# Editing a minibinder against a bacterial plasmid stabilization protein

An exposed strand edge offers backbone hydrogen bonds to any partner that can line up beside it. At this site on a bacterial plasmid stabilization system protein, the strand runs next to hydrophobic helix residues, with acidic side chains around the margins. The chemical problem for the 94-residue minibinder was to cover the nonpolar surface while leaving polar groups with partners or access to water.

Target sequence, possibly a single domain: MSYQVTFTEIALKNLKTYPAKDQKLILQKIEQCAENPLNMPNVKKLVNFSPSYRLRAGNYRILFERDDVAKLIDVIDILPRREAYRRRD

Starting binder: EPVVFTPEEEAALRASLEEIVRSPGMQIHVIELPGGGPVALFQGEGRELPPAERRRELRALIRRLIVTLRRRLRREPSPDERAFLAFLEELLAE

Predicted complex (target, then binder):
Amino acid sequence: MSYQVTFTEIALKNLKTYPAKDQKLILQKIEQCAENPLNMPNVKKLVNFSPSYRLRAGNYRILFERDDVAKLIDVIDILPRREAYRRRD
Amino acid sequence: EPVVFTPEEEAALRASLEEIVRSPGMQIHVIELPGGGPVALFQGEGRELPPAERRRELRALIRRLIVTLRRRLRREPSPDERAFLAFLEELLAE
């Protein structure tokens, strides 16, 4: 069961800023998720939150939406896991 | 204001979609929309396809992009993505 993956402009831009080794790890995790998203470990669904899904990839967090009928994954953003980097409040 | 692609721009977009279908392997393909932000696709573990299967895969790619764009446009307006959606819908109808 393989899903098509797309990236928002922001997700693509952020991905390209990371070291090449980390880009490869992130893409490998996304590929694993796209091949079998229902059984992918380290995916968390957040109720009433957008983006609805988070996938852990090493020191990064992949934020995405998923459509199981159309078999789509839309990667909304890719961020470092460190919470302090994301928020000031 | 609506965005309308020129015939030259439509030909370039069609060629980009065909390139994605021909390209095996784990890589990101980028389609530059004429006046807007890019559309980026990840092609995971892929194999070169025989020519007979490429048309079918092109149509499948187009259908999936249409669904993605409709979903994005419901969340946030984008004249360039709306024009791309219209182009894809016409291409699929051929």

All structures and outcomes described here were predicted computationally, not measured by experiment.

In the starting model, the binder's second strand paired with the target's edge, its Ala40 and Phe42 forming backbone hydrogen bonds with target Phe7 and Val5. The binder's second helix lay against target Gln4, Thr6, Glu65, Leu72 and Asp74. Each variant was made from the best design so far, called the incumbent.

1. S23A/A40F/L41A/F42V was strongly disfavored by the calculation. Binder loop residue Ser23 had no lasting contact, but on the pairing strand Ala40 had touched target Phe7 and Leu12, Leu41 had met target Thr6, and Phe42 had nestled among target Val5, Phe7, Leu27, Ile30 and Glu31. The variant could not be placed reliably. Crowding at position 40 and lost bulk at 42 were plausible causes, though neither was isolated.

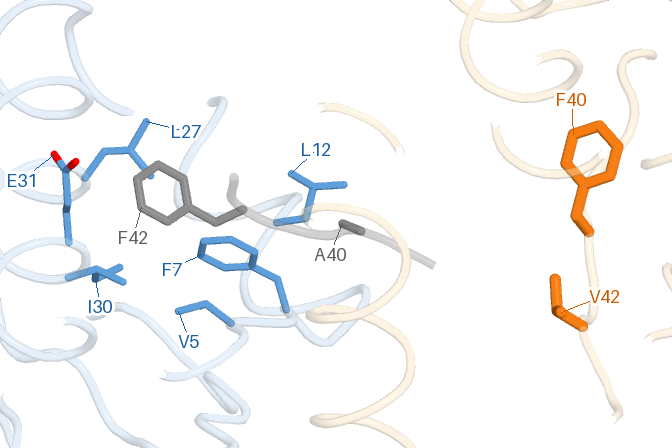
Binder edits F42V and A40F are overlaid on the earlier pose near target Val5, Phe7, Leu12 and Leu27, with old side chains gray, new ones orange and target residues blue. Dashes in these pictures mark polar contacts in a single prediction; the discussion ignores those that don't recur across predictions.

2. With R64W, computed binding went down. Arg64, in the binder's second helix, had rested against target Gln4 and Leu72, whereas the tryptophan version gave no trustworthy complex. A rigid ring may have fitted this partly polar spot less well than a flexible, charged chain.

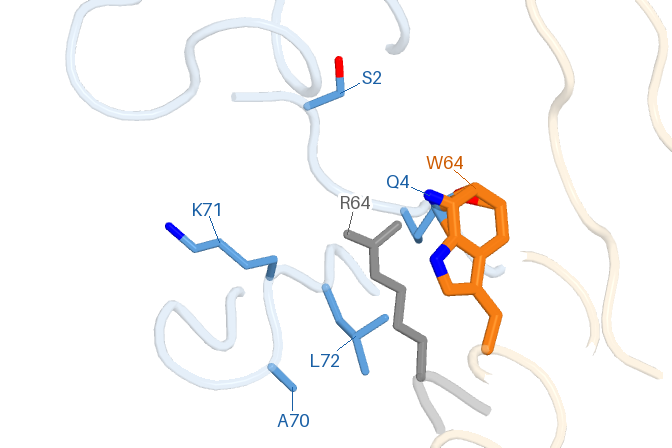
Binder edit R64W is shown near target Gln4 and Leu72.

3. R75H was predicted to be tolerated, with no clear change, and was not kept. This second-helix arginine had only grazed target Glu65, Asp74 and Ile76, and histidine made no persistent contact. There was apparently little to lose.

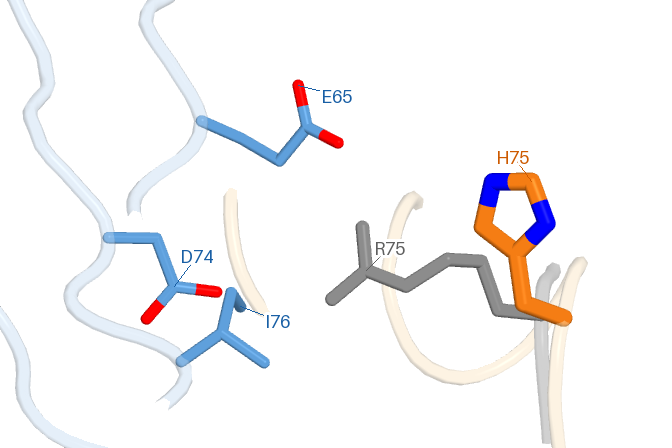
Binder edit R75H appears with target Glu65, Asp74 and Ile76.

4. The predicted effect of G44L was strongly negative. The binder's loop glycine had just brushed target Glu31, and no dependable arrangement emerged with leucine. So faint a contact did not explain the loss, but the loop may have needed glycine's small size or backbone freedom.

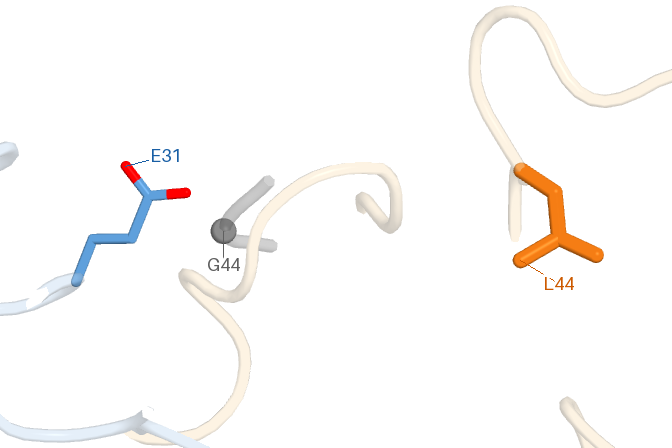
Binder edit G44L is overlaid on the earlier pose beside target Glu31.

5. L61A was disfavored by the calculation. Binder Leu61, in the second helix, had scarcely reached target Gln4, and with alanine the binder's placement became uncertain. The larger side chain perhaps supported the binder's own packing.

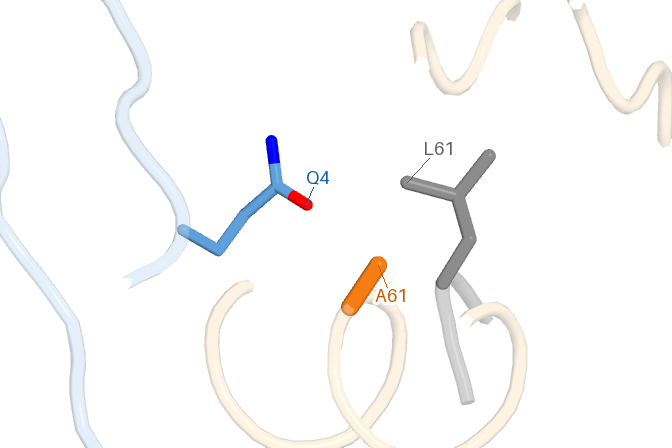
Binder edit L61A is superimposed on the earlier pose near target Gln4.

6. L41F/E45Q/R64S/L65M was predicted to be damaging. Binder Leu41 had contacted target Thr6, and Arg64 target Gln4 and Leu72, while the binder's loop Glu45 and helical Leu65 had skimmed target Glu31 and Thr6, respectively. No credible complex resulted. Losing the arginine may have mattered, as in variant 2, but the edits could not be separated.

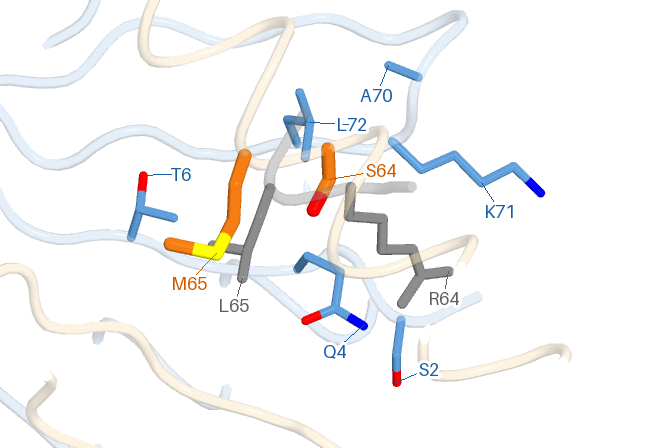
Binder edits R64S and L65M are shown with target Gln4, Thr6 and Leu72.

7. R71F sent computed binding down. From the binder's second helix, Arg71 had formed a salt bridge with target Glu65. Phenylalanine left the binding mode unresolved, plausibly because a neutral ring could not replace that charge pair.

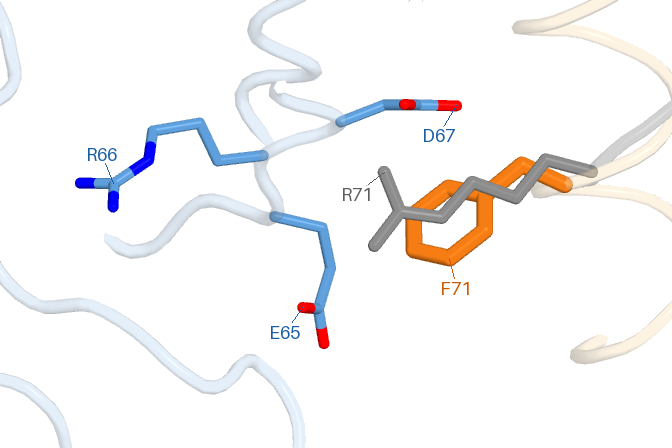
Binder edit R71F appears beside target Glu65, Arg66 and Asp67.

8. For T68Q, the predicted effect was negative. Thr68 of the same binder helix had sat against target Thr6 and Asp74, and no reliable contacts could be assigned to glutamine. The longer side chain may have lacked room between helix and sheet.

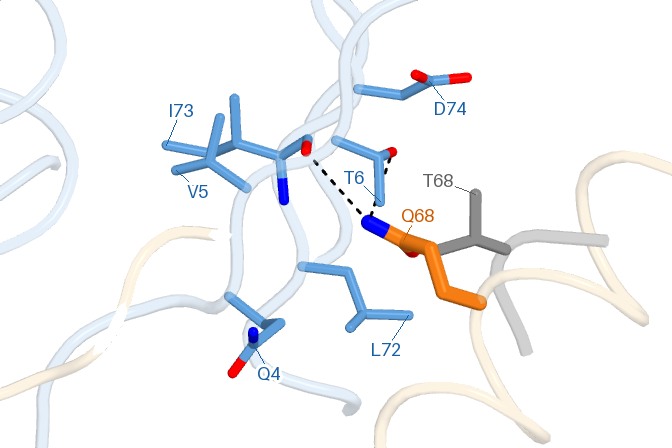
Binder edit T68Q is drawn with target Thr6, Leu72 and Asp74.

9. R64P was predicted to be severely damaging. The binder arginine's contacts with target Gln4 and Leu72 gave way to an uncertain placement. Proline lacks a backbone amide hydrogen and probably disturbed the helix, which would explain a larger penalty than tryptophan's.

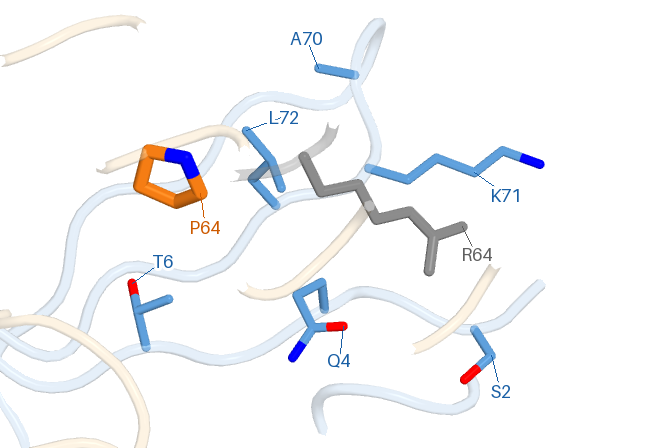
Binder edit R64P is overlaid on the earlier pose near target Gln4 and Leu72.

10. The calculation disfavored I28L/G37S/A40V/R71E. On the binder's strands, Ile28 had met target Phe7, Leu12 and Leu27, Ala40 had shared the first two, and Gly37 had grazed target Glu9. The variant had no convincing bound arrangement. Reversing the charge facing target Glu65 probably introduced repulsion, although altered hydrophobic packing could also have contributed.

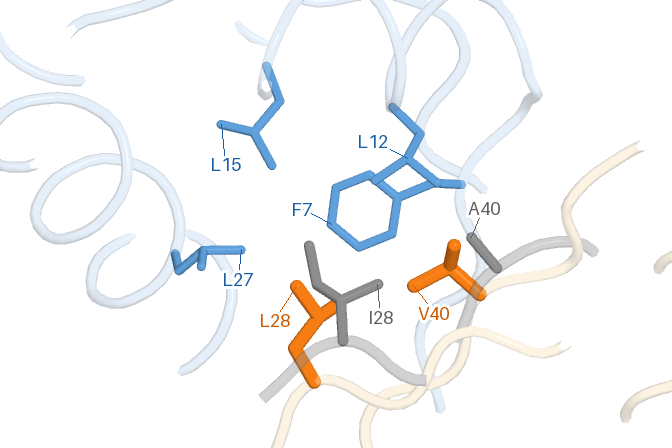
Binder edits A40V and I28L appear with target Phe7, Leu12, Leu15 and Leu27.

11. With G37A, computed binding went up, and this variant replaced the starting design as the incumbent. The binder's glycine had lightly touched target Glu9, while alanine held no steady contact, so contacts did not explain the gain. Alanine may have steadied the second strand by restricting its backbone.

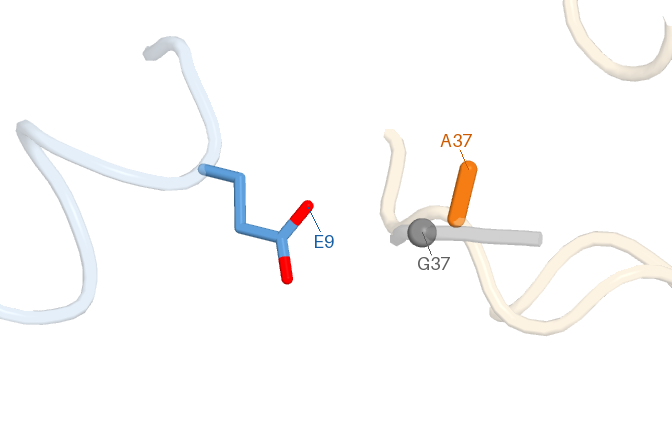
Binder edit G37A is shown near target Glu9.

12. M26K was predicted to be advantageous and was carried forward. The binder's loop methionine had lain against target Leu27, Gln28 and Glu31, whereas lysine contacted only Glu31 and formed a salt bridge with it. That pairing apparently outweighed the lost packing, which included binder Ile28 with target Leu12 and binder Thr68 with target Thr6.

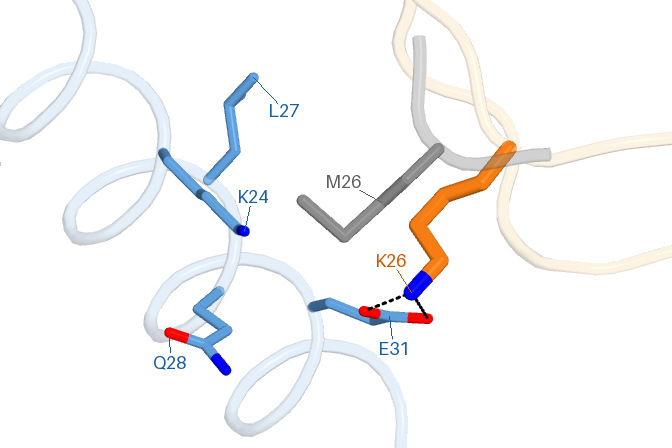
Binder edit M26K is drawn with target Leu27, Gln28 and Glu31.

13. L61I was favored by the calculation and joined the incumbent. Where binder Leu61 had hardly reached target Gln4, Ile61 hydrogen-bonded to it through the binder backbone, and binder Val67 gained contact with target Ala70. The differently branched side chain may have adjusted how the helix sat.

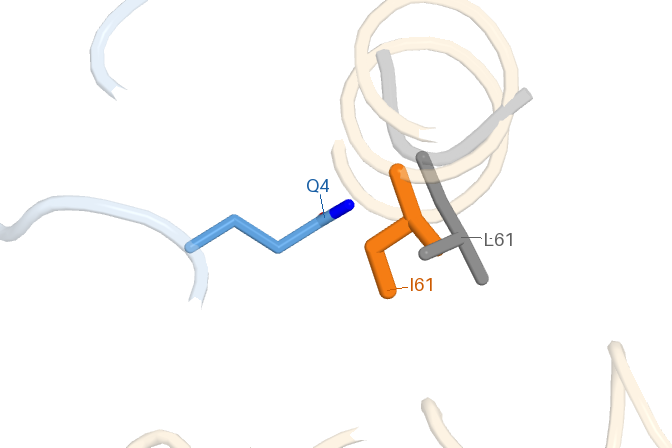
Binder edit L61I appears beside target Gln4.

14. For A40F/F42Y/I61L/R64H, computed binding went down sharply, and the incumbent stayed. The strand pairing survived, and binder Phe40 even added contact with target Glu9. Binder Tyr42 hydrogen-bonded to target Glu31 but lost phenylalanine's packing against that residue and target Leu27. Binder Leu61 lost the bond to target Gln4, His64 lacked arginine's bond to the target Ala70 backbone, and binder Leu41 also let go of Gln4. Undoing the previous edit probably contributed, but the cost could not be apportioned.

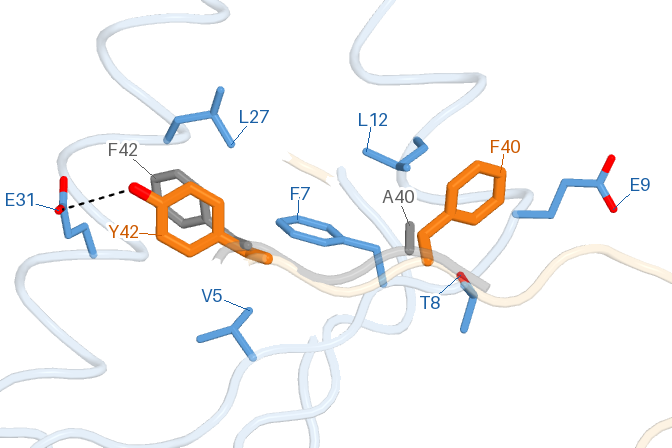
Binder edits F42Y and A40F are shown with target Val5, Phe7, Glu9, Leu12, Leu27 and Glu31.

15. T6S left computed binding essentially unchanged and was not adopted. Neither threonine nor serine at this binder loop position made sustained contact with the target, consistent with a neutral result.

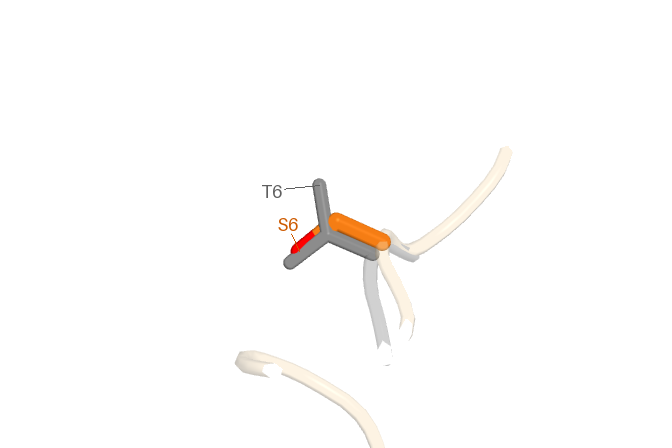
Binder edit T6S is shown with no target residue near enough to draw.

16. The predicted effect of A37L/L41I/S78N/L85A was positive, and all four edits were kept. On the binder's second strand, Leu37 reached target Glu9, which alanine had not, while Ile41 only skimmed target Gln4, Val5 and Thr6, loosening leucine's contacts with Gln4 and Thr6. Binder positions 78, in a loop, and 85, in the third helix, had no stable target contact before or after. Binder Lys26 lost its packing against target Glu31 but retained the salt bridge. The new contact at 37 may have helped, though no variant tested it alone.

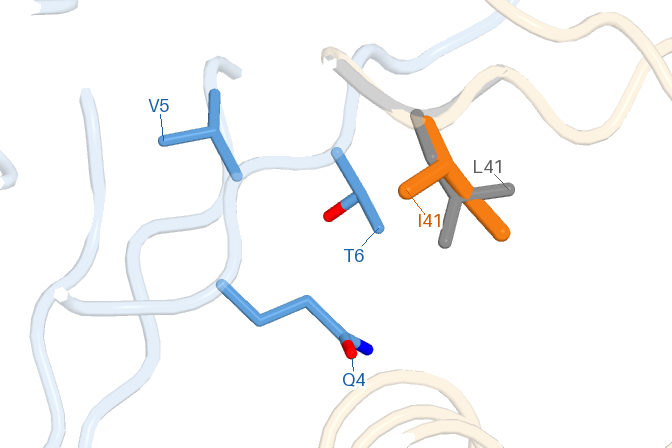
Binder edit L41I appears with target Gln4, Val5 and Thr6.

Variant 16 was the best design overall, carrying M26K/G37L/L41I/L61I/S78N/L85A relative to the start. Its predicted binding was far better than the starting design's, and its interface was modelled with confidence.

Final binder: EPVVFTPEEEAALRASLEEIVRSPGKQIHVIELPGGLPVAIFQGEGRELPPAERRRELRAIIRRLIVTLRRRLRREPNPDERAFAAFLEELLAE

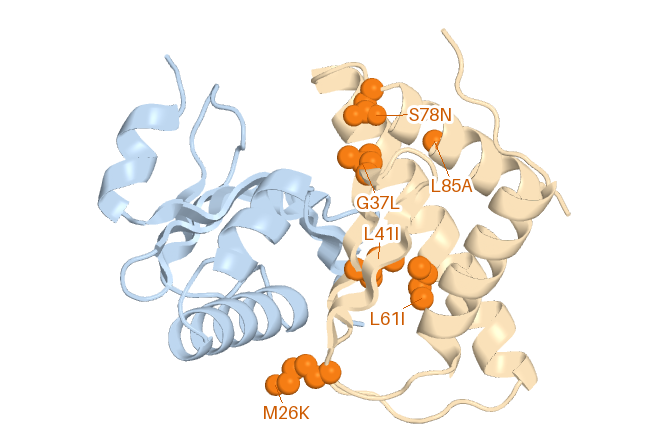
The final complex is shown with the target pale blue, the binder pale orange and side chains differing from the start as orange spheres.

The predictions favored a binder strand paired with target Val5 and Phe7, with a small alanine at binder position 40 and with Phe42 and Ile28 covering the hydrophobic patch. Binder Leu37 and Pro38 extended the interface to target Glu9. Positive side chains suited the acidic margins: in the final model, binder Lys26, Arg71 and Arg72 paired with target Glu31, Asp67 and Asp74, Arg71 having switched from its initial partner, Glu65. Along the binder's second helix, the calculations preferred isoleucine at 61, arginine at 64 and compact threonine at 68.

The predictions argued against leucine at binder position 44, alanine at 61, tryptophan or proline at 64, glutamine at 68 and phenylalanine at 71. Enlarging Ala40 or replacing Phe42 also looked risky, although those edits were only ever tested alongside others.